Designing a minibinder against FliW

The surface this binder covered on FliW, a bacterial flagellar assembly factor, was mostly loops, with a few strands and a bit of helix, and it mixed greasy side chains with charged ones. All structures and outcomes here were computed, and none was measured in an experiment.

Target sequence: MRKRELKVAQDSAAPKSGQNEGREKEVLIETSRFGEIEVDENRIIHFPEGILGFPQEKKFVILEHKPGSPFCWLQSVNSPELAFVMMNPLMVKKDYLEAFPASEKRLLEGDEGKHMALFAFVTIPRGQARKMSINLLGPILININKKTGRQLVLANSCFSTRQPVFPDSE

Starting binder, a helical protein of 85 residues: MKKLSKETMEKILDSLLDEFEKYKNGEITYEEFFEEVKKVYKEMRDKVDDEFIADLLDRLYEAAKKGNFKKFEMFLQFLILILSN

The two are predicted to dock like this:
Amino acid sequence: MRKRELKVAQDSAAPKSGQNEGREKEVLIETSRFGEIEVDENRIIHFPEGILGFPQEKKFVILEHKPGSPFCWLQSVNSPELAFVMMNPLMVKKDYLEAFPASEKRLLEGDEGKHMALFAFVTIPRGQARKMSINLLGPILININKKTGRQLVLANSCFSTRQPVFPDSE
Amino acid sequence: MKKLSKETMEKILDSLLDEFEKYKNGEITYEEFFEEVKKVYKEMRDKVDDEFIADLLDRLYEAAKKGNFKKFEMFLQFLILILSN
Repeated sequence: MRKRELKVAQDSAAPKSGQNEGREKEVLIETSRFGEIEVDENRIIHFPEGILGFPQEKKFVILEHKPGSPFCWLQSVNSPELAFVMMNPLMVKKDYLEAFPASEKRLLEGDEGKHMALFAFVTIPRGQARKMSINLLGPILININKKTGRQLVLANSCFSTRQPVFPDSE
Repeated sequence: MKKLSKETMEKILDSLLDEFEKYKNGEITYEEFFEEVKKVYKEMRDKVDDEFIADLLDRLYEAAKKGNFKKFEMFLQFLILILSN
């Protein structure tokens, strides 16, 4: 029998006291990779514009890969087979934020910026892990307080959609 | 020439991740943790077909030896992700 022990970020599920306490609902989400999982409704992240190539996908949940992993899954609520591996892009390019175009850089500044989490999608080609790449051109920006997300397109930048995570050293 | 399967490598590294959590929680000492790292490295290093995975294992070992646990965890998690896909 296959064990389906998925570590969702449930340790942080204790809400701040407020109007939602006692009315929280658990939602069952079907996933092809992790089976059926139960998630607090307050952890659903809304993408009003979807993800590039998937404009109809409006609801996601973030699932931890392993405790302490720099990777997580952006799992579609409505499409069990759709999930994106993502990671903190600063692990690949430390000066990433400094190179943002001014208009997008403002999204990460000020009072609103304090509640933003930044991710980028990772692609791991089957059988070619050395060619693992990260999409630095189209990062994912999530407002933790509002539970909303969007995929940016840094069109006025030199960032690549396929930046190598492990660049060749020659 | 006995080479480890990806499934076997993943299981070994998952167990090492568990040992690292014990170290971070204060359940074992650095010396006890590093002895486990050495055992895993010795068990795996010469049984890996993939040169890239072998390079990541070398980096994992050196990070633990130098006490750079941020890098250690990074390389360990990369390896686990690669082997699970």

Each round made substitutions in the best design so far and was compared with it. The starting binder could not be placed reliably on FliW, so its residues had no dependable contacts.

Round 1 combined L56I in helix 3 with E73Q, F78Y and L81V in helix 4. For this binder, the set was predicted to hinder binding, and it was dropped. The placement stayed uncertain, leaving no contacts to explain why.

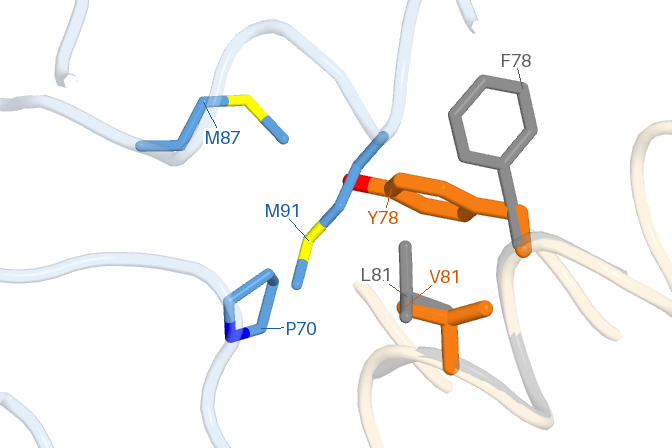
Binder F78Y and L81V with target P70, M87 and M91, the old binder overlaid on the new pose; old side chains are gray, new ones orange and target residues blue throughout the close-ups. Only one of the repeated predictions is pictured each time, with dashes for its possible hydrogen bonds; the text follows the consensus of the predictions, so the two can differ.

Round 2 tried F52M in helix 3 with Q77S and L81T in helix 4. Think of these as a predicted downgrade to binding. Two substitutions removed nonpolar bulk, but without a settled pose I could not blame either.

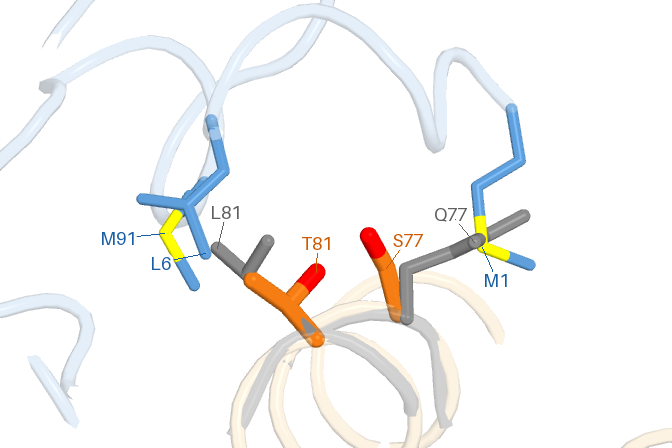
Binder L81T and Q77S with target M1, L6 and M91, the old binder overlaid on the new pose.

Round 3 tested F78L alone, trading an aromatic ring for a smaller branched chain. The mutation compromised predicted affinity, and the binder still had no clear position.

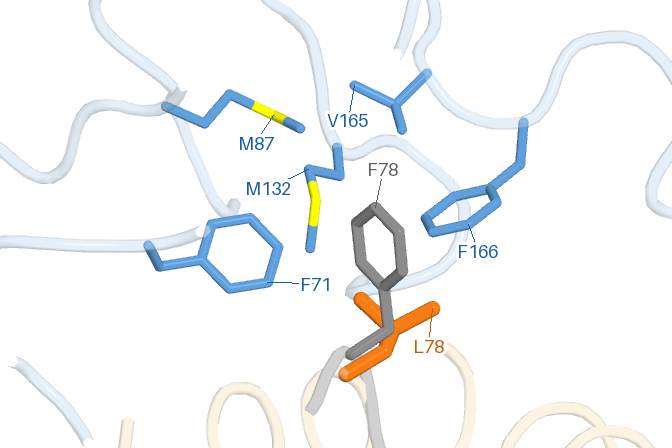
Binder F78L with target F71, M87, M132, V165 and F166.

Round 4 repeated F78L with Y23L in helix 1 and R59K in helix 3. This variant's modelled binding paralleled the best design so far, which stayed in place. The added pair may have offset the cost of F78L, though no contacts showed how.

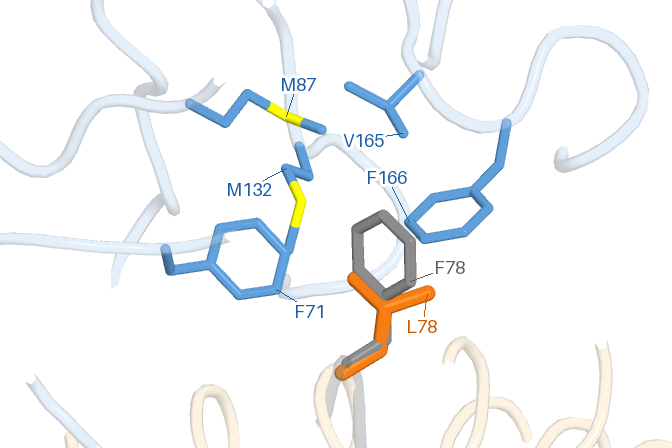
Binder F78L with target F71, M87, M132, V165 and F166.

Round 5 brought L17M in helix 1, F52N in helix 3, I82T in helix 4 and N85D at the tail. The model suggested that together they hindered recognition of the target. Two greasy residues had become polar, but the pose was too doubtful to assign a cause.

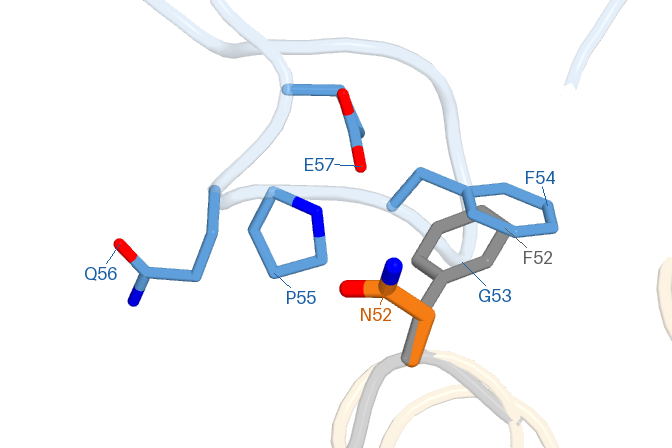
Binder F52N with target G53, F54, P55, Q56 and E57, the old binder overlaid on the new pose.

Round 6 made only F52L, keeping that helix 3 position hydrophobic while removing its ring. The way I saw it, this was a predicted loss for binding, again with no trustworthy interface to inspect.

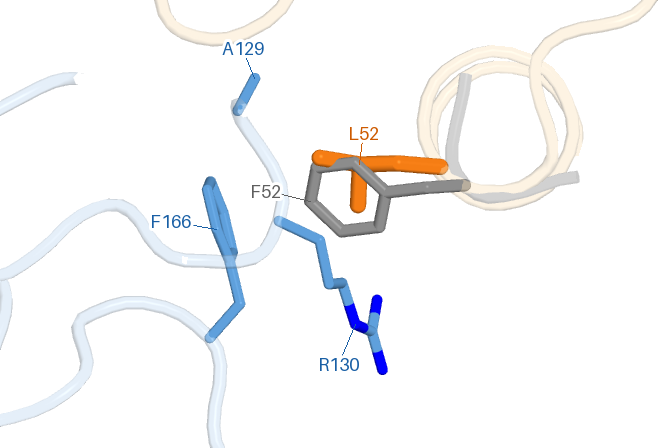
Binder F52L with target A129, R130 and F166.

Round 7 changed the end of helix 4 and the tail with I80M, S84D and N85G. For this binder, the trio was expected to hinder binding. Where it sat on FliW remained unresolved.

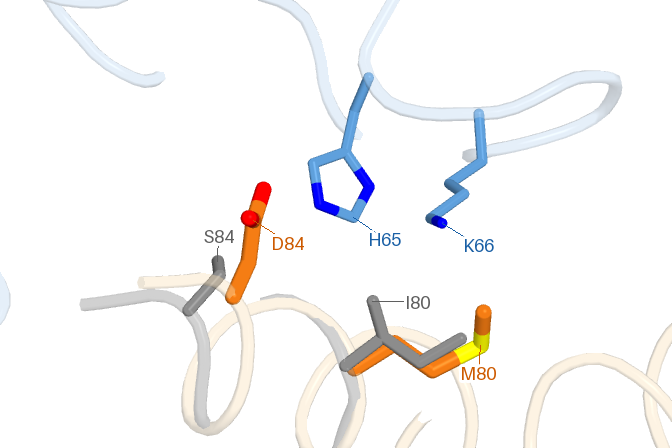
Binder S84D and I80M with target H65 and K66.

Round 8 put rings into helix 3 and the tail with L56F and N85W, alongside L81V. The combination amounted to a computed downgrade to binding, with no reliable pose, and the starting sequence stayed.

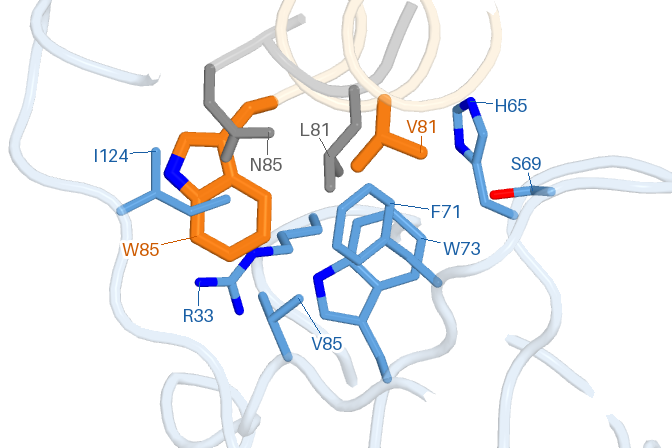
Binder L81V and N85W with target R33, H65, F71, W73, V85 and I124.

Round 9 tested L17W alone, enlarging a helix 1 side chain. The mutation boosted predicted affinity and was kept. The binder now had a confident pose, with W17 lying against target K66. A broad indole ring can cover the nonpolar stem of a lysine, which may have helped anchor helix 1.

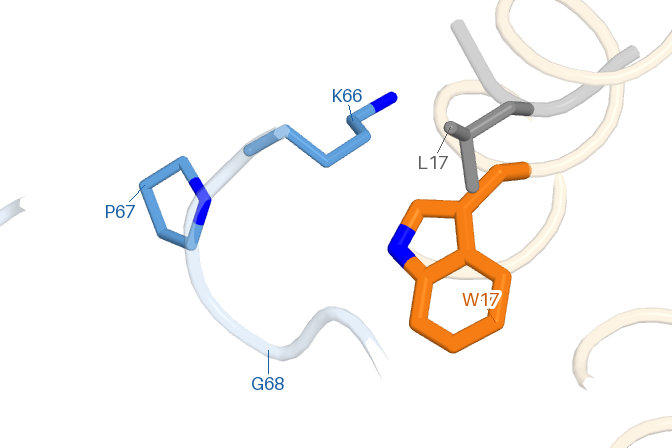
Binder L17W with target K66, P67 and G68.

Round 10 combined D14W, W17T and S84Y. Besides W17's contact with target K66, binder D14 had hydrogen bonds to target H65 and, through backbone, to K66. Binder S84 touched target F71 and made a backbone hydrogen bond to R33. The variant's predicted binding fell far short of the best design so far, and the pose became uncertain again. Disturbing two helix 1 contacts at once was a plausible cause, but the bulky tyrosine could also have contributed.

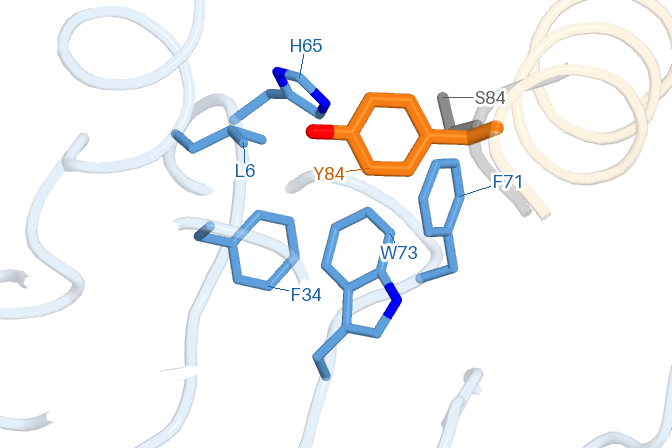
Binder S84Y with target L6, F34, H65, F71 and W73.

Round 11 paired E21L in helix 1 with Q77G in helix 4. E21 had no steady partner, while Q77 rested on target P70. The model suggested that the pair enhanced recognition, and both were carried forward. L21 only grazed target P67, and G77 brushed P70 and F71, but the pose shifted. Binder W17 gained a hydrogen bond to the backbone of target P67, L56 reached target F166, and M74 reached target M91. Binder L81, S84 and N85 lost contacts with target M132, F71 and W73, respectively. Removing the side chain at 77 perhaps let the helix reseat, although neither substitution was tested alone.

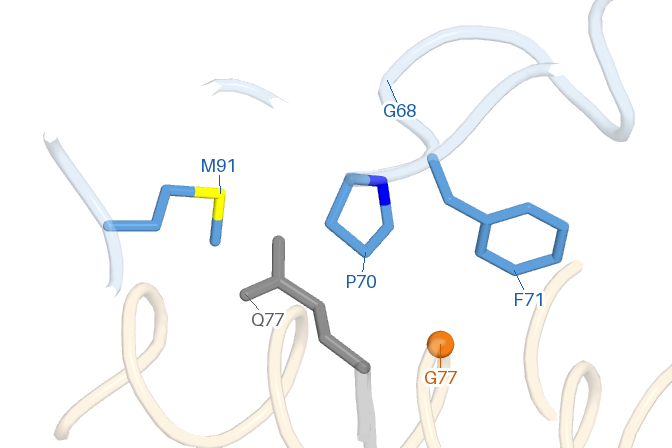
Binder Q77G with target G68, P70, F71 and M91.

Round 12 made F52Q alone, replacing a ring that lay against target A129, R130 and F166. As I read it, this was a large predicted loss for binding. The binder no longer had a dependable pose, suggesting that this version relied on the ring's packing to hold helix 3.

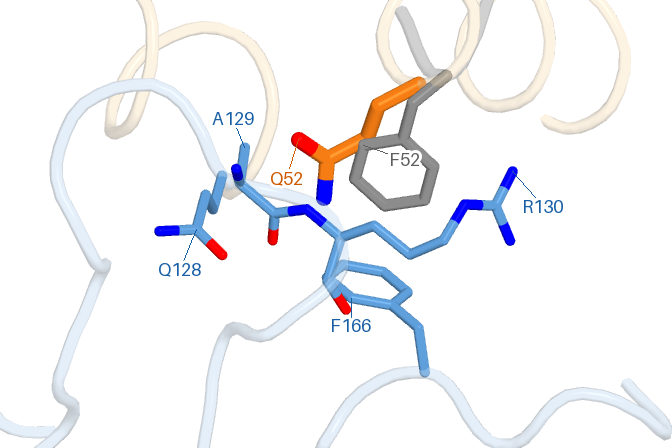
Binder F52Q with target Q128, A129, R130 and F166, the variant overlaid on the earlier pose.

Round 13 tried R59Q and L81K. Binder R59 formed a salt bridge with target E170, and L81 nestled against target F71, V85 and I124. For this binder, the pair was predicted to hinder binding severely. Q59 found no steady partner, while K81 kept the same three neighbours. Putting a charge among greasy residues was probably costly, and the lost salt bridge may have added to that.

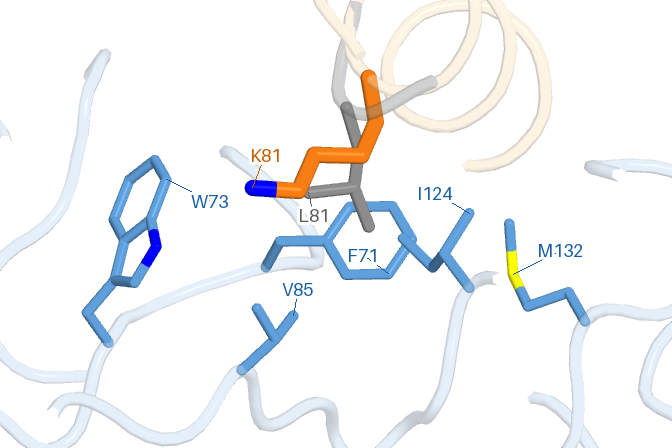
Binder L81K with target F71, W73, V85, I124 and M132.

Round 14 combined M74F and N85D. Binder M74 touched only target M91, and N85 hydrogen-bonded to target R33. Think of the pair as a predicted upgrade to binding, and both were kept. F74 spread across target F71, M87, M91 and F166, while D85 formed a salt bridge with target R126. Binder F78 and I82 moved onto target I124, the former leaving M87 and V165 and the latter M132. The ring likely filled the hydrophobic patch better than methionine, though the new charge pair could share the credit.

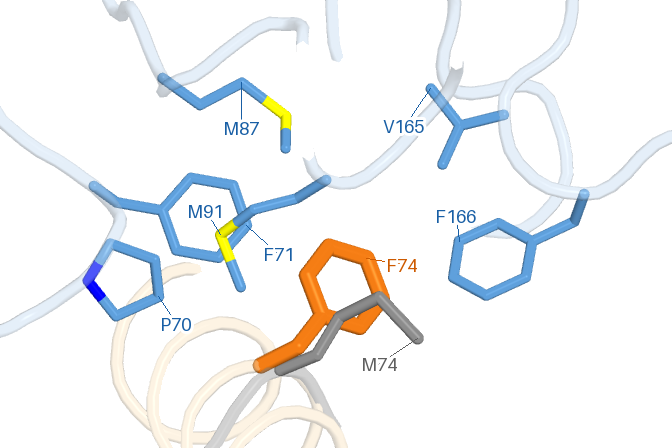
Binder M74F with target P70, F71, M87, M91, V165 and F166.

Round 15 made L21M, F74R and I80S. Binder L21 sat on target P67, F74 on the patch just described, and I80 on target H65. Together the mutations sharply compromised computed affinity. M21 kept its contact, but R74 retained only M91, and S80 scarcely reached H65. The pose shifted, and although binder F78 and I82 regained target V165 and M132, helix 1 lost the contacts of D14 and D18 with target K66 and W17's hydrogen bond to P67. My main suspect was arginine, a poor chemical match for that oily patch.

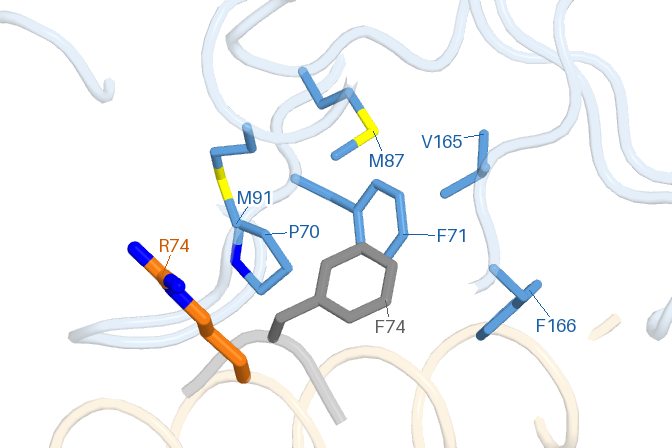
Binder F74R with target P70, F71, M87, M91, V165 and F166.

Round 16 combined F52Q, A54S and F78L. Binder F52 lay on target A129, R130 and F166, A54 had no steady contact, and F78 touched target F71, I124, A129, M132 and F166. The variant's predicted binding outperformed the best design so far, and all three stayed. Q52 settled against target G127 and A129 and hydrogen-bonded to the backbone of Q128 and A129. S54 remained without a partner, and L78 kept all the ring's neighbours except A129. Binder F74 reached target M132, and R59 reached F166 while nearing the like-charged R130. Binder L21 and I82 lost contacts.

F52Q and F78L had each been predicted to hurt when made alone in earlier designs. Perhaps the smaller residue at 78 left room for glutamine to reach the loop, or the F74 acquired since round 12 made the ring at 52 dispensable. The rounds did not separate these explanations.

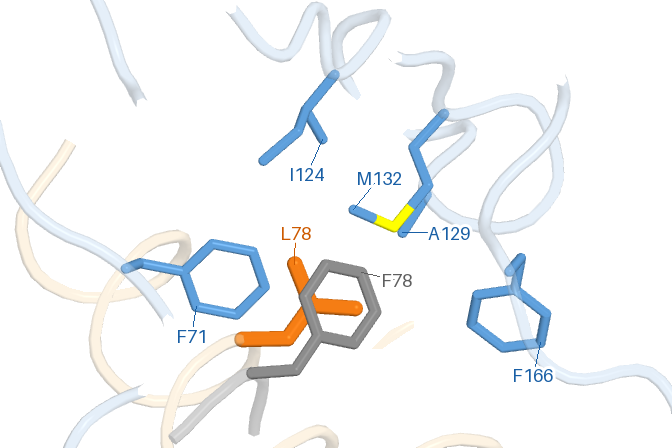
Binder F78L with target F71, I124, A129, M132 and F166.

Round 17 tried W17N, D55E, E73N and I80Q. Binder W17 touched target K66 and S69 and hydrogen-bonded to P67, and D55 had a salt bridge with target R130. Binder E73 skimmed target G68 and P70, and I80 rested on target H65. The model suggested that the set enhanced recognition, and it was adopted. N17 preserved the bond to P67's backbone, N73 added one to G68's backbone, and Q80 made a backbone hydrogen bond to H65 while lying against K66. The longer E55 kept its salt bridge and also packed against R130. Binder L21 regained target P67, while D14 and D18 lost contacts with target K66 and L78 left F71. Amides suit exposed loop backbone, which may explain why the tryptophan could go, but no single substitution could be credited.

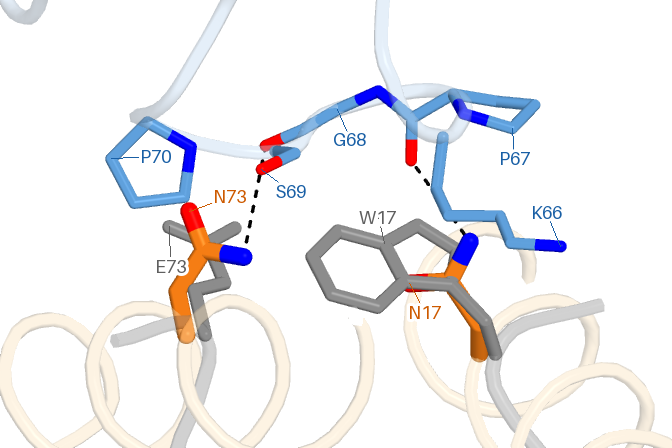
Binder W17N and E73N with target K66, P67, G68, S69 and P70.

Round 18 reversed a charge in helix 3 with K66E, at the binder's own K66, which had no steady target contact. The way I saw it, this was a predicted non-event for binding, and it was not kept. E66 found no partner either, so the position probably mattered little to the interface.

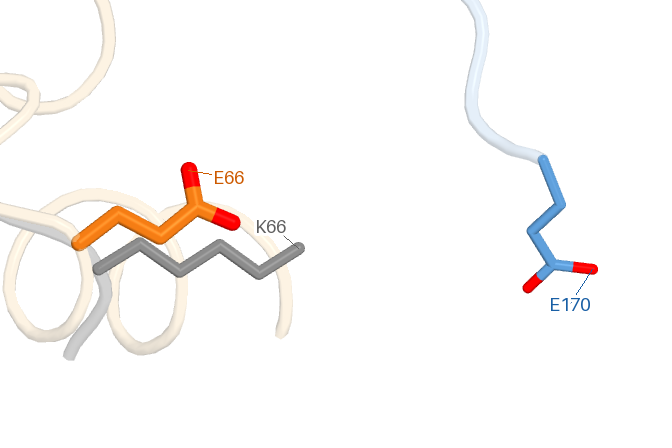
Binder K66E with target E170.

The round 17 design was the best overall, with a confident modelled interface and far better predicted binding than the start. It carried L17N, E21L, F52Q, A54S, D55E, E73N, M74F, Q77G, F78L, I80Q and N85D.

Final binder: MKKLSKETMEKILDSLNDEFLKYKNGEITYEEFFEEVKKVYKEMRDKVDDEQISELLDRLYEAAKKGNFKKFNFFLGLLQLILSD

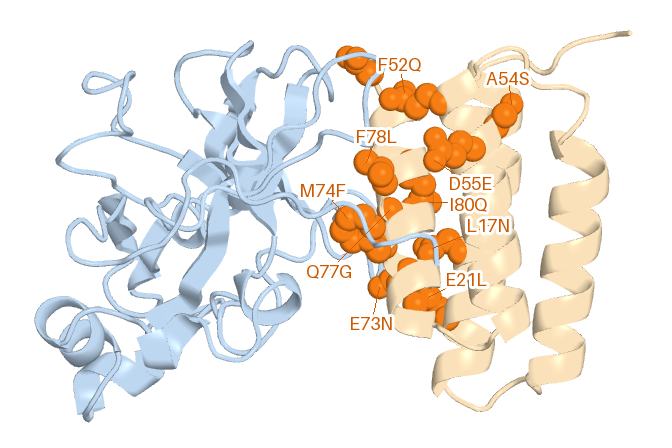
The whole final complex, with the target pale blue, the binder pale orange and side chains that differ from the start as orange spheres.

The predictions favored a hydrophobic centre on helix 4. Binder F74 covered target F71, M87, M132 and P167, L78 met I124, M132 and F166, and L81 met H65, F71 and W73. Binder L56 and F75 added packing on target F166. An aromatic ring suited 74, leucine suited 81, and glycine at 77 accompanied a favorable shift in pose.

Around that centre, the predictions favored amides facing loop backbone: binder N17 at target P67, N73 at G68, and Q52 at Q128 and A129, with Q80 alongside H65 and K66. Acids paired with the basic rim, binder D14 with target K66, E55 with R130, and D85 finally with R33. The models argued against positive charge at 74 or 81 and against shrinking L81, although those changes always came with others. They also argued against removing the ring at 52 or 78 in isolation, since both substitutions were favored only together, with A54S, in a design that already had F74.